# Substitutions in a Minibinder for a THUMP Domain-Containing Protein

The target was a THUMP domain-containing protein from Methanobacteriaceae, and the binder was a small designed protein.

Target sequence: MVLNKTLENTTDNLKNDVNSFDLMVTFKQGIGGSYPEKGGMNELELILKNMKSYYIKETEFYDVVTVDLTIEDAYNLIQELNKLSSKHIQKAVLIDAIVPSTMDQIINTALEVTSIKMSKKETFSIKCELRSKHLESLGEVINEIPSEVHKKLNLECVNENPDWIILIEEFGTKTAISIQHPDEIFINY

Starting design: MSDDDITLRVSDDAPPEIRDRLEEYLEFARRLQEGLPSNYRYTITVEAGSYSASIEIDVSREED

Predicted starting complex, target first:
């Protein structure tokens, strides 16, 4: 497991001493004027209410939040969503790192996390979601990560059945980087 | 036919500024496909909803 590294980046001023991990949760944007952030927040709060300690942080996007909670509770949340699905929640995924939305920070951090989590002979695919209106500064990331991972770490990008998914989730000035097994991610559009 | 590798998901209530961003993402997607390294494939989804627009790019490597 790798999650201790993400805590070291953000945790120096925590008031509650829990082993918190950032979970990214996104909400479906409704058709016909529904309030997906309200419905999604209600569903999220319902799942979280029995958990010992959690903290929901907003982003500059109404449909994207992060949640501090224990790794066990994060996996239980993802597992519950995969079992029962959700009306309003679109994605739930553990975050390995949050970095400024720059090409160098994203590539270097993706390489670092990949080298920690993936072993030789394992395979990957990449899922990247961008929400910025200034895409040119980030476009090269999509081209460079697969070749850099292949060249520097000797790992294979594949079309189907990857061992790992490299997730790059940009939400404005910050980008979440996550490398997870496919069955440890909830995505339901 | 595929034009082919780009999927659109647009909400009926997406406001004009979000729909303008959709067009920027479509132009970006086309340029990205033109710069595609051989053996790689991009599967692209462009979404425009009530609050934001996004572009999702799945990157994989094709077998020979």
């Amino acid at each position: 497991m790798v999650l201790n590294k993400t805590l070291e980046n953000t945790t120096d001023n925590l008031k509650n001493d829990v082993n918190s991990f950032d979970l990214m949760v996104t909400f479906k944007q409704g058709i016909g004027g529904s309030y997906p952030e309200k419905g999604g927040m209600n569903e999220l709060e319902l799942i979280l209410k029995n958990m010992k300690s959690y903290y929901i942080k907003e982003t500059e996007f109404y449909d994207v939040v992060t949640v501090d909670l224990t790794i066990e509770d994060a996996y239980n949340l993802i597992q519950e969503l995969n079992k029962l699905s959700s009306k309003h929640i679109q994605k739930a995924v553990l975050i390995d790192a949050i970095v400024p939305s720059t090409m160098d920070q994203i590539i270097n951090t993706a390489l670092e996390v990949t080298s920690i989590k993936m072993s030789k002979k394992e395979t990957f695919s990449i899922k990247c979601e961008l929400r910025s209106k200034h895409l040119e500064s980030l476009g090269e990331v999509i081209n460079e990560i697969p070749s850099e991972v292949h060249k520097k770490l000797n790992l294979e990008c594949v079309n189907e059945n990857p061992d790992w998914i490299i997730l790059i989730e940009e939400f404005g000035t910050k980008t979440a980087i996550s490398i997870q097994h496919p069955d440890e991610i909830f995505i339901n559009y | 036919m595929s034009d082919d590798d780009i999927t659109l998901r647009v909400s009926d209530d997406a406001p004009p500024e979000i729909r303008d961003r959709l067009e920027e993402y479509l132009e970006f997607a086309r340029r990205l496909q033109e710069g595609l390294p051989s053996n790689y494939r991009y599967t692209i989804t462009v979404e425009a909803g009530s609050y934001s627009a996004s572009i999702e790019i799945d990157v994989s490597r094709e077998e020979d």

Every structure and every effect described here was computed from models of the interface; none was measured in an experiment.

## Ser52→Asp with Arg61→Thr

The first candidate carried two substitutions, Ser52→Asp in a loop and Arg61→Thr in the last strand. The interface with the target after this pair was plausibly far less stable. In the parent sequence, Ser52 hydrogen-bonded to the target's Gln29 through both backbone and side chain and rested against Phe61. Arg61 formed a salt bridge with Glu156 and touched Cys157. The model could not place the new binder reliably, so its contacts can't be read. Threonine has no charge to offer Glu156, which may have contributed, but the two changes were never separated. The parent stayed as it was.

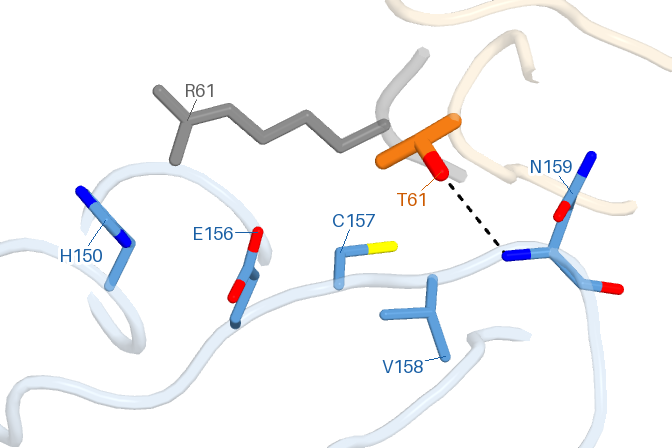
Close-up of Arg61→Thr, with the old side chain in gray, the new one in orange and target residues His150, Glu156, Cys157, Val158 and Asn159 in blue. Each close-up shows one of several predicted models, with close polar atoms joined by dashes; only those that persist from model to model count as bonds in the text.

## Tyr51→Phe with Glu56→Tyr

Next came Tyr51→Phe in the same loop and Glu56→Tyr in the last strand. Affinity for the target after this pair: predicted to be about unchanged. Tyr51 had made a backbone hydrogen bond to Gln29 and lain against Gln29, Pro36 and Tyr62. Phe51 lost that bond and leaned on Glu37 and Tyr62 instead. At 56, glutamate had hydrogen-bonded to Tyr189; the new tyrosine kept contact with Tyr189 and added hydrogen bonds to Gln90 and Glu129. Perhaps the gains at one position offset the losses at the other. Neither substitution was kept.

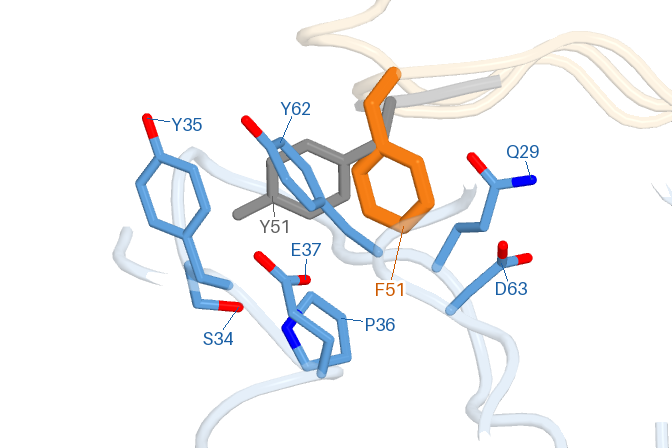
Close-up of Tyr51→Phe, with target residues Gln29, Ser34, Tyr35, Pro36, Glu37, Tyr62 and Asp63.

## Tyr51→Arg with Ser60→Asn

This candidate put arginine at 51 and asparagine at 60, in the last strand. From what the model said, the pair likely diminished binding, and by a large margin. Ser60 had hydrogen-bonded to the target's Asn159, while Tyr51 held its place near Gln29, Pro36 and Tyr62. No trustworthy arrangement of the new interface emerged, so nothing in the contacts explains the drop or says which substitution was responsible. The parent sequence still had Tyr51 and Ser60.

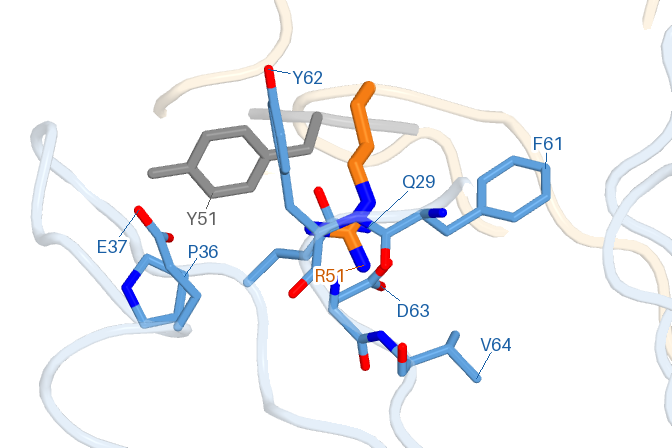
Close-up of Tyr51→Arg, laid onto the earlier design's pose, with target residues Gln29, Pro36, Glu37, Phe61, Tyr62, Asp63 and Val64.

## Tyr51→Arg with Val59→Ile

Arginine at 51 returned, this time with Val59→Ile in the last strand. Now, when it came to this pair, predicted binding to the target got better. Arg51 formed a salt bridge with Glu37 and lay against Tyr35 and Tyr62. Ile59 kept the backbone pairing with Ile126 and also reached Pro146. Opposite charges meeting at Glu37 offer a likely reason, though the larger side chain at 59 could have helped too, and the pair was not split. One thing did follow: Arg51 alone could not be blamed for the previous failure. Both substitutions were carried forward into the parent sequence.

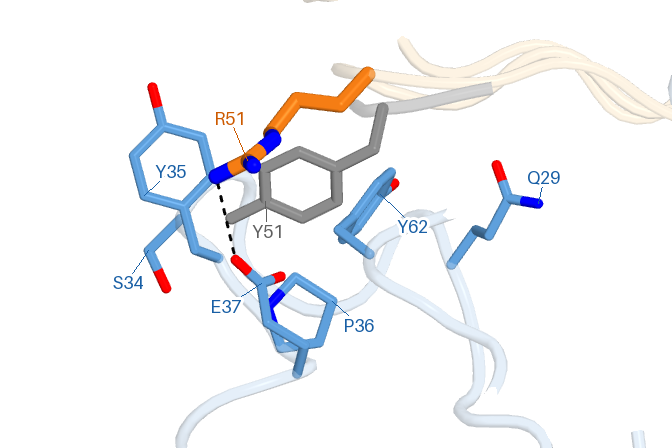
Close-up of Tyr51→Arg, with target residues Gln29, Ser34, Tyr35, Pro36, Glu37 and Tyr62.

## Arg21→Lys with Arg51→Asp

Here Arg21→Lys, in the helix, was joined by Arg51→Asp. The effect of the pair on predicted binding was detrimental. Arg21's side chain had hydrogen-bonded to the backbone of the target's Arg131 and covered part of Lys133; lysine kept only marginal contact with either. Asp51 had no more than a light touch on Ser34 and Tyr62, and the salt bridge with Glu37 was gone. A negative side chain near Glu37 would be expected to be unwelcome, but the lysine may have cost something as well. Arg21 and Arg51 were both retained.

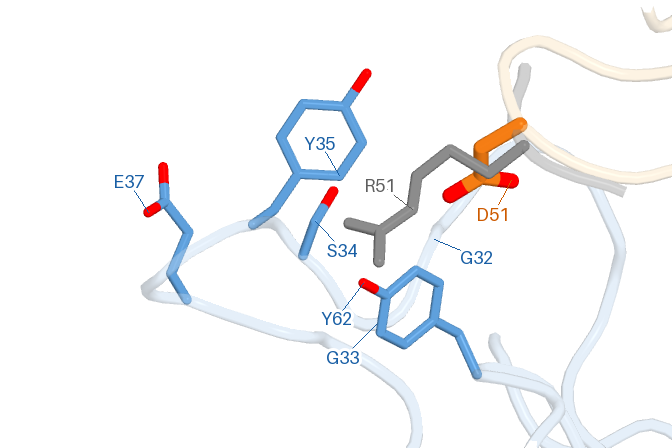
Close-up of Arg51→Asp, with target residues Gly32, Gly33, Ser34, Tyr35, Glu37 and Tyr62.

## Tyr40→Phe

This was a single substitution in the second strand. The Tyr40→Phe variant was predicted to be about the same as the parent in binding. Tyr40 had packed against Pro146 and Cys157; Phe40 kept Pro146 but not Cys157. Elsewhere, Glu47 gained hydrogen bonds to Gln90 and to the backbone of Gln29 and Gly30, while Phe28 lost Leu138 and Ser52 lost Asp63. The likeliest reading is that the aromatic ring mattered more here than the hydroxyl. Tyr40 remained in the parent.

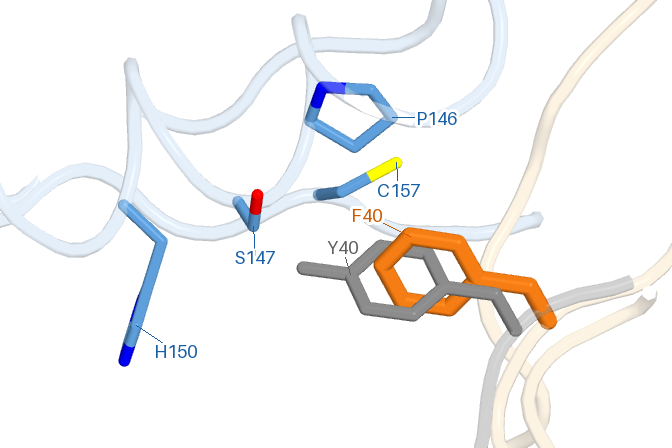
Close-up of Tyr40→Phe, with target residues Pro146, Ser147, His150 and Cys157.

## Tyr40→Gln with Arg51→Tyr

Two positions already visited changed together: Tyr40→Gln, and Arg51→Tyr, which restored the starting residue. The interface with the target after this pair was plausibly far less stable. The model settled on no dependable placement, so the contacts are silent. Glutamine is polar and has no ring to set against Pro146, a plausible part of the problem. Tyrosine at 51 had been tolerated in the starting design, but this test did not isolate either change. Tyr40 and Arg51 stayed.

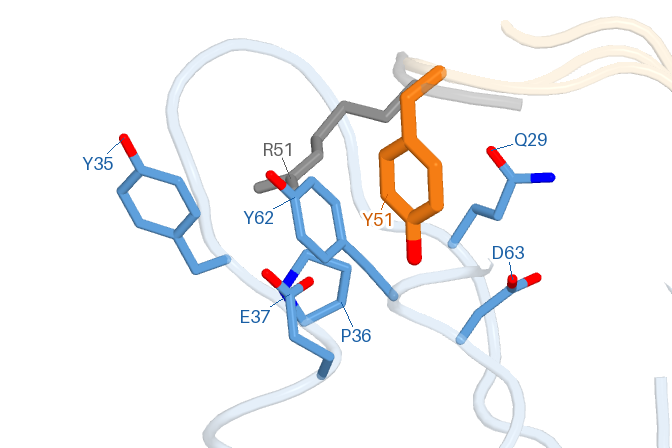
Close-up of Arg51→Tyr, with target residues Gln29, Tyr35, Pro36, Glu37, Tyr62 and Asp63.

## Glu56→Arg

Only position 56 changed this time. Affinity for the target after Glu56→Arg: predicted to be improved. Glu56 had hydrogen-bonded to Tyr189, but it also sat close to the target's Glu129, two negative charges side by side. Arg56 packed against both residues. Replacing repulsion with attraction probably accounts for the gain, although the model showed no defined salt bridge. Ile59 also picked up contact with Ile142. Arg56 joined Arg51 and Ile59 in the parent sequence.

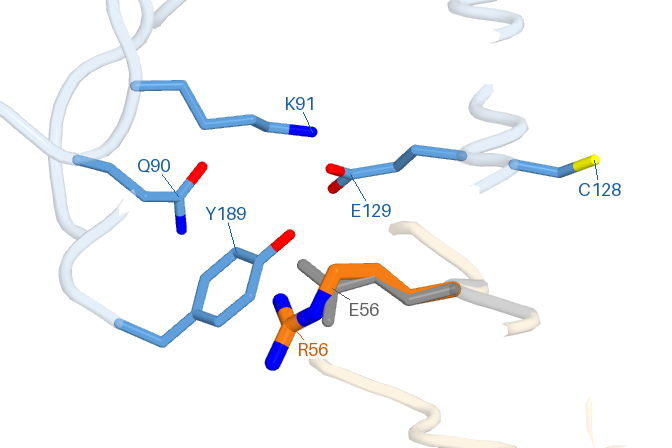
Close-up of Glu56→Arg, with target residues Gln90, Lys91, Cys128, Glu129 and Tyr189.

## Arg56→Asn

The same position was then changed to asparagine. From what the model said, Arg56→Asn likely diminished binding. Asn56 still touched Glu129 and Tyr189, and it even gained hydrogen bonds to Lys91 and Tyr189. Those did not make up the difference, perhaps because asparagine has no positive charge to set against Glu129. Arg56 was kept.

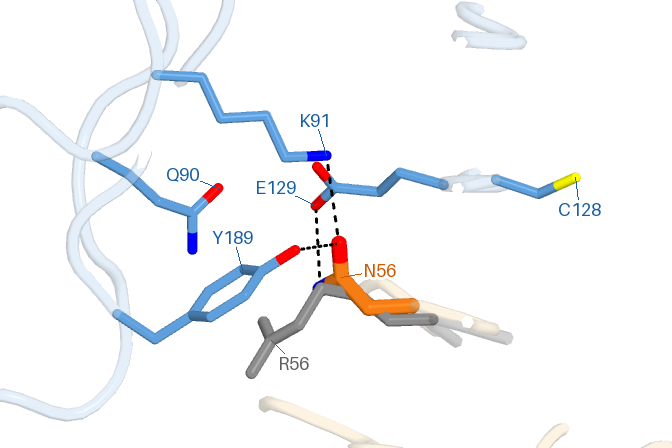
Close-up of Arg56→Asn, with target residues Gln90, Lys91, Cys128, Glu129 and Tyr189.

## Tyr40→Phe, with Arg56 in place

Tyr40→Phe came round again, now in the updated parent. When it came to this substitution, predicted binding stayed about where it was. Phe40 held both Pro146 and Cys157, just as tyrosine had, while Ile59 lost its contact with Ile142. With the ring preserved, there was little reason to expect a large shift. Tyrosine stayed.

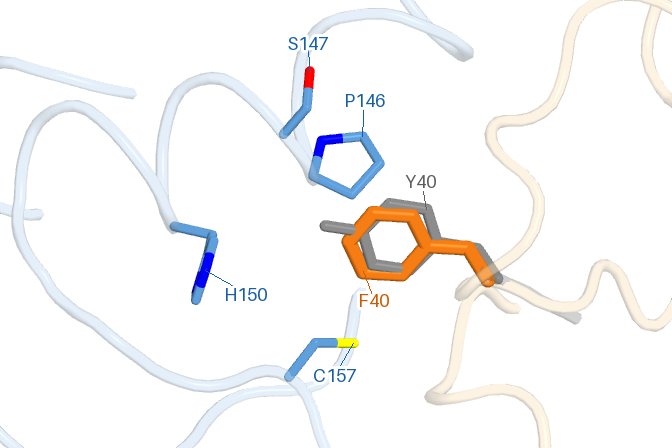
Close-up of Tyr40→Phe in the parent with Arg56, with target residues Pro146, Ser147, His150 and Cys157.

## Asp58→Trp with Glu63→Ser

This candidate combined Asp58→Trp in the last strand with Glu63→Ser in the tail. The effect of the pair on predicted binding was close to neutral. Asp58 had formed a salt bridge with the target's Lys127; Trp58 lay against that same lysine instead. Glu63 had touched Asn159, and Ser63 had no lasting contact. Asp13 also lost a hydrogen bond to the backbone of Gly33. Tryptophan's broad surface may have compensated for the missing charge. Neither substitution was taken up.

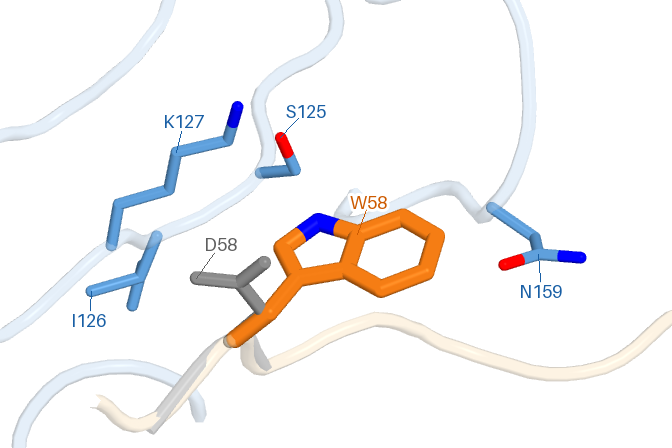
Close-up of Asp58→Trp, with target residues Ser125, Ile126, Lys127 and Asn159.

## Tyr40→Asp with Ile57→Arg

Here a charge went in at each of two positions, Tyr40→Asp and Ile57→Arg. The double variant was predicted to be a far weaker binder than the parent. Ile57 had paired backbone to backbone with Cys128 and packed against Cys128, Leu130 and Ile142. Again the model gave no interface worth interpreting. A charged arginine facing such greasy neighbors would be expected to fit badly, but aspartate at 40 may share the blame. The parent kept Tyr40 and Ile57.

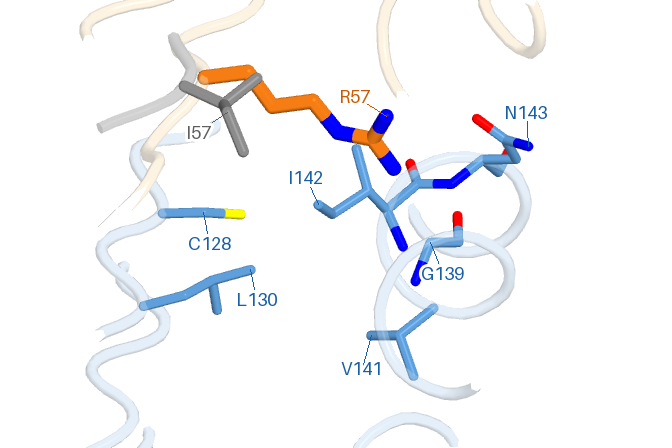
Close-up of Ile57→Arg, laid onto the earlier design's pose, with target residues Cys128, Leu130, Gly139, Val141, Ile142 and Asn143.

## Ser54→Leu

Position 54, at the start of the last strand's contacts, changed alone. The interface with the target after Ser54→Leu was plausibly about as stable as before. Ser54 had hydrogen-bonded to Glu129. Leu54 gave that up and spread across Gln29, Glu129 and Arg131. The added contact area may simply have balanced the lost hydrogen bond. Serine was retained.

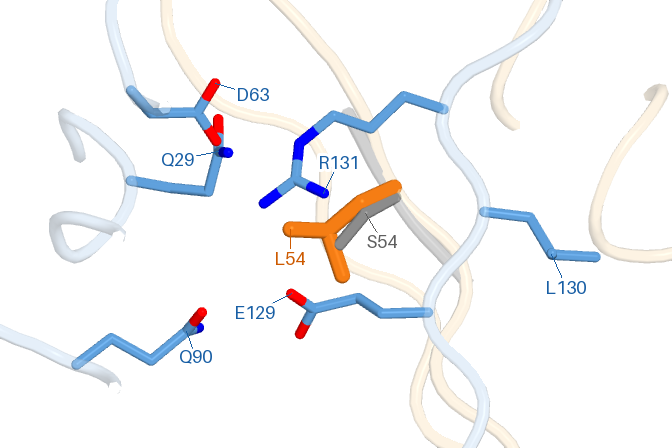
Close-up of Ser54→Leu, with target residues Gln29, Asp63, Gln90, Glu129, Leu130 and Arg131.

## Tyr25→Arg

This substitution sat in the helix. Affinity for the target after Tyr25→Arg: predicted to be greatly reduced. Yet Arg25 showed the same direct contacts as tyrosine, with side-chain hydrogen bonds to the backbone of Arg131 and Ser132 and packing on Leu135. The contacts therefore don't explain so large a loss. One possibility is repulsion between the new positive charge and the target's Arg131. Tyr25 stayed.

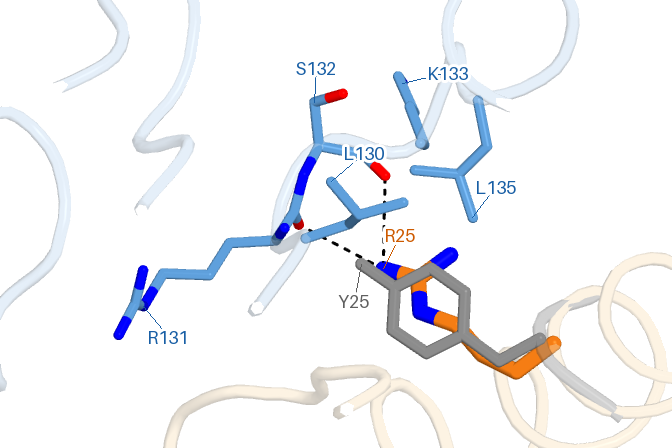
Close-up of Tyr25→Arg, with target residues Leu130, Arg131, Ser132, Lys133 and Leu135.

## Tyr42→Phe with Ser60→Thr

Two modest changes came together, Tyr42→Phe in the second strand and Ser60→Thr in the last. From what the model said, the pair likely enhanced binding. Tyr42 had hydrogen-bonded to Asn143; Phe42 dropped that bond and packed against Ile142 and Asn143. Thr60 stayed against Asn159, as serine had, and Tyr40 gained contact with Ser147. A less polar ring beside Ile142 is a reasonable explanation, but threonine's share is unknown. Both substitutions entered the parent sequence.

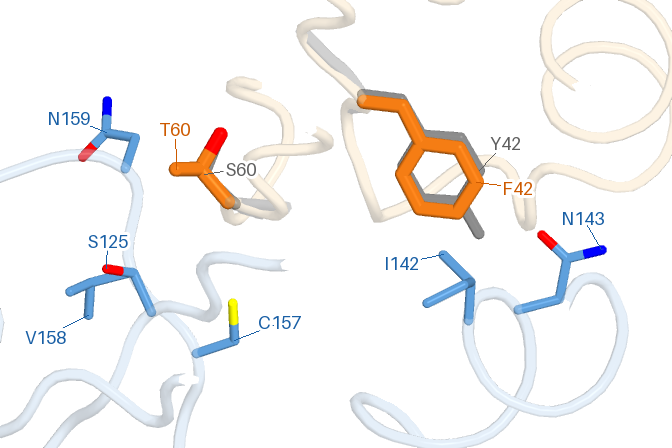
Close-up of Tyr42→Phe and Ser60→Thr, with target residues Ser125, Ile142, Asn143, Cys157, Val158 and Asn159.

## Tyr40→Phe with Arg61→Ala

Phenylalanine at 40 was now paired with alanine at 61. When it came to these two together, predicted binding stayed about where it was. Phe40 kept Pro146, Ser147 and Cys157. Ala61 lost the salt bridge with Glu156 but held its backbone pairing with Val158, which may be why so little changed. Tyr25 lost its contact with Arg131. The parent kept Tyr40 and Arg61.

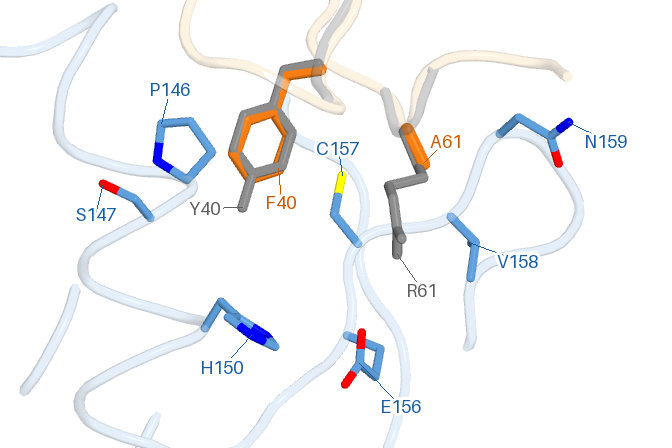
Close-up of Tyr40→Phe and Arg61→Ala, with target residues Pro146, Ser147, His150, Glu156, Cys157, Val158 and Asn159.

## Tyr40→Phe, with Phe42 and Thr60 in place

Finally, Tyr40→Phe was tried alone in the latest parent. Its effect on predicted binding was about neutral. The ring again met Pro146, Ser147 and Cys157, and only Tyr25's contact with Arg131 dropped out. As before, the hydroxyl seemed to matter little. Tyrosine remained.

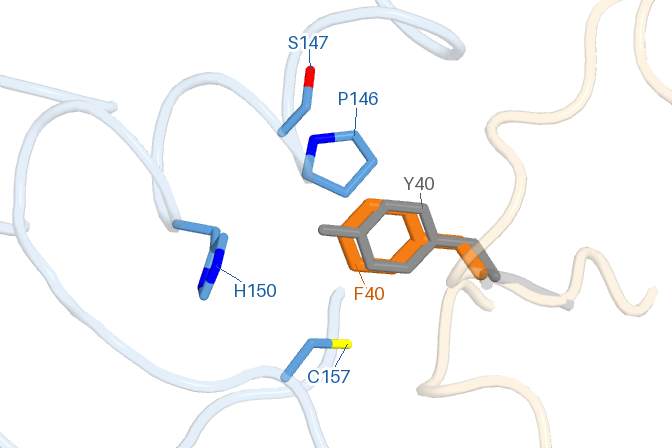
Close-up of Tyr40→Phe in the parent with Phe42 and Thr60, with target residues Pro146, Ser147, His150 and Cys157.

## The best design and what the target wants

The overall best was the candidate that brought in Phe42 and Thr60, on top of Arg51, Arg56 and Ile59. It was predicted to bind far better than the starting design.

Final design: MSDDDITLRVSDDAPPEIRDRLEEYLEFARRLQEGLPSNYRFTITVEAGSRSASIRIDITREED

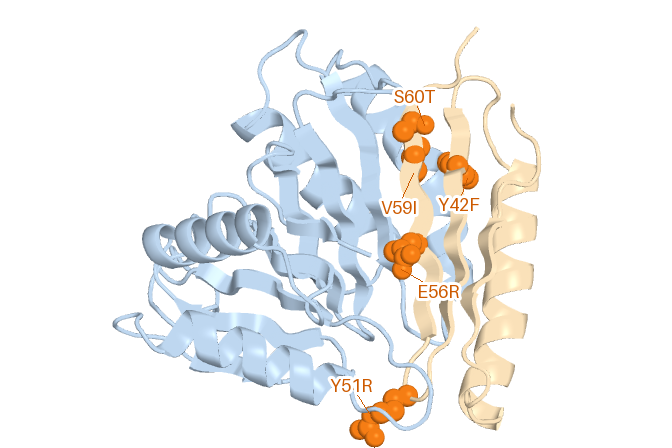
The whole final complex, with the target in pale blue, the binder in pale orange and the side chains that differ from the start as orange spheres.

What did the predictions favor? First, a binder strand paired with the target's strand from Ile126 to Leu130. Residues 55, 57 and 59 made that pairing, and greasy side chains suited it: isoleucine at 59 came with a gain, while arginine at 57 came with a collapse, each alongside another change.

Second, charges that answer the target's own. Arginine at 56, near Glu129, had the clearest support, since it beat both glutamate and asparagine in single changes. Arginine at 51, facing Glu37, looked favorable alongside Ile59, and aspartate there is best avoided, though it was tested only with a change at 21.

Third, aromatic rings in the right places. Position 40 accepted tyrosine or phenylalanine against Pro146, while glutamine and aspartate appeared only in candidates that failed badly. Phenylalanine at 42 looked promising beside Ile142, with Thr60 sharing the credit. Tyrosine at 25 should stay, and arginine there should be avoided. Phe28 and Leu32 filled the greasy patch around Leu135, Gly139 and Ile142, but were never varied.

Other positions seemed more forgiving. Serine or leucine served at 54, and the salt bridges from 58 and 61 could be lost without a clear predicted penalty in the combinations where tryptophan and alanine replaced them.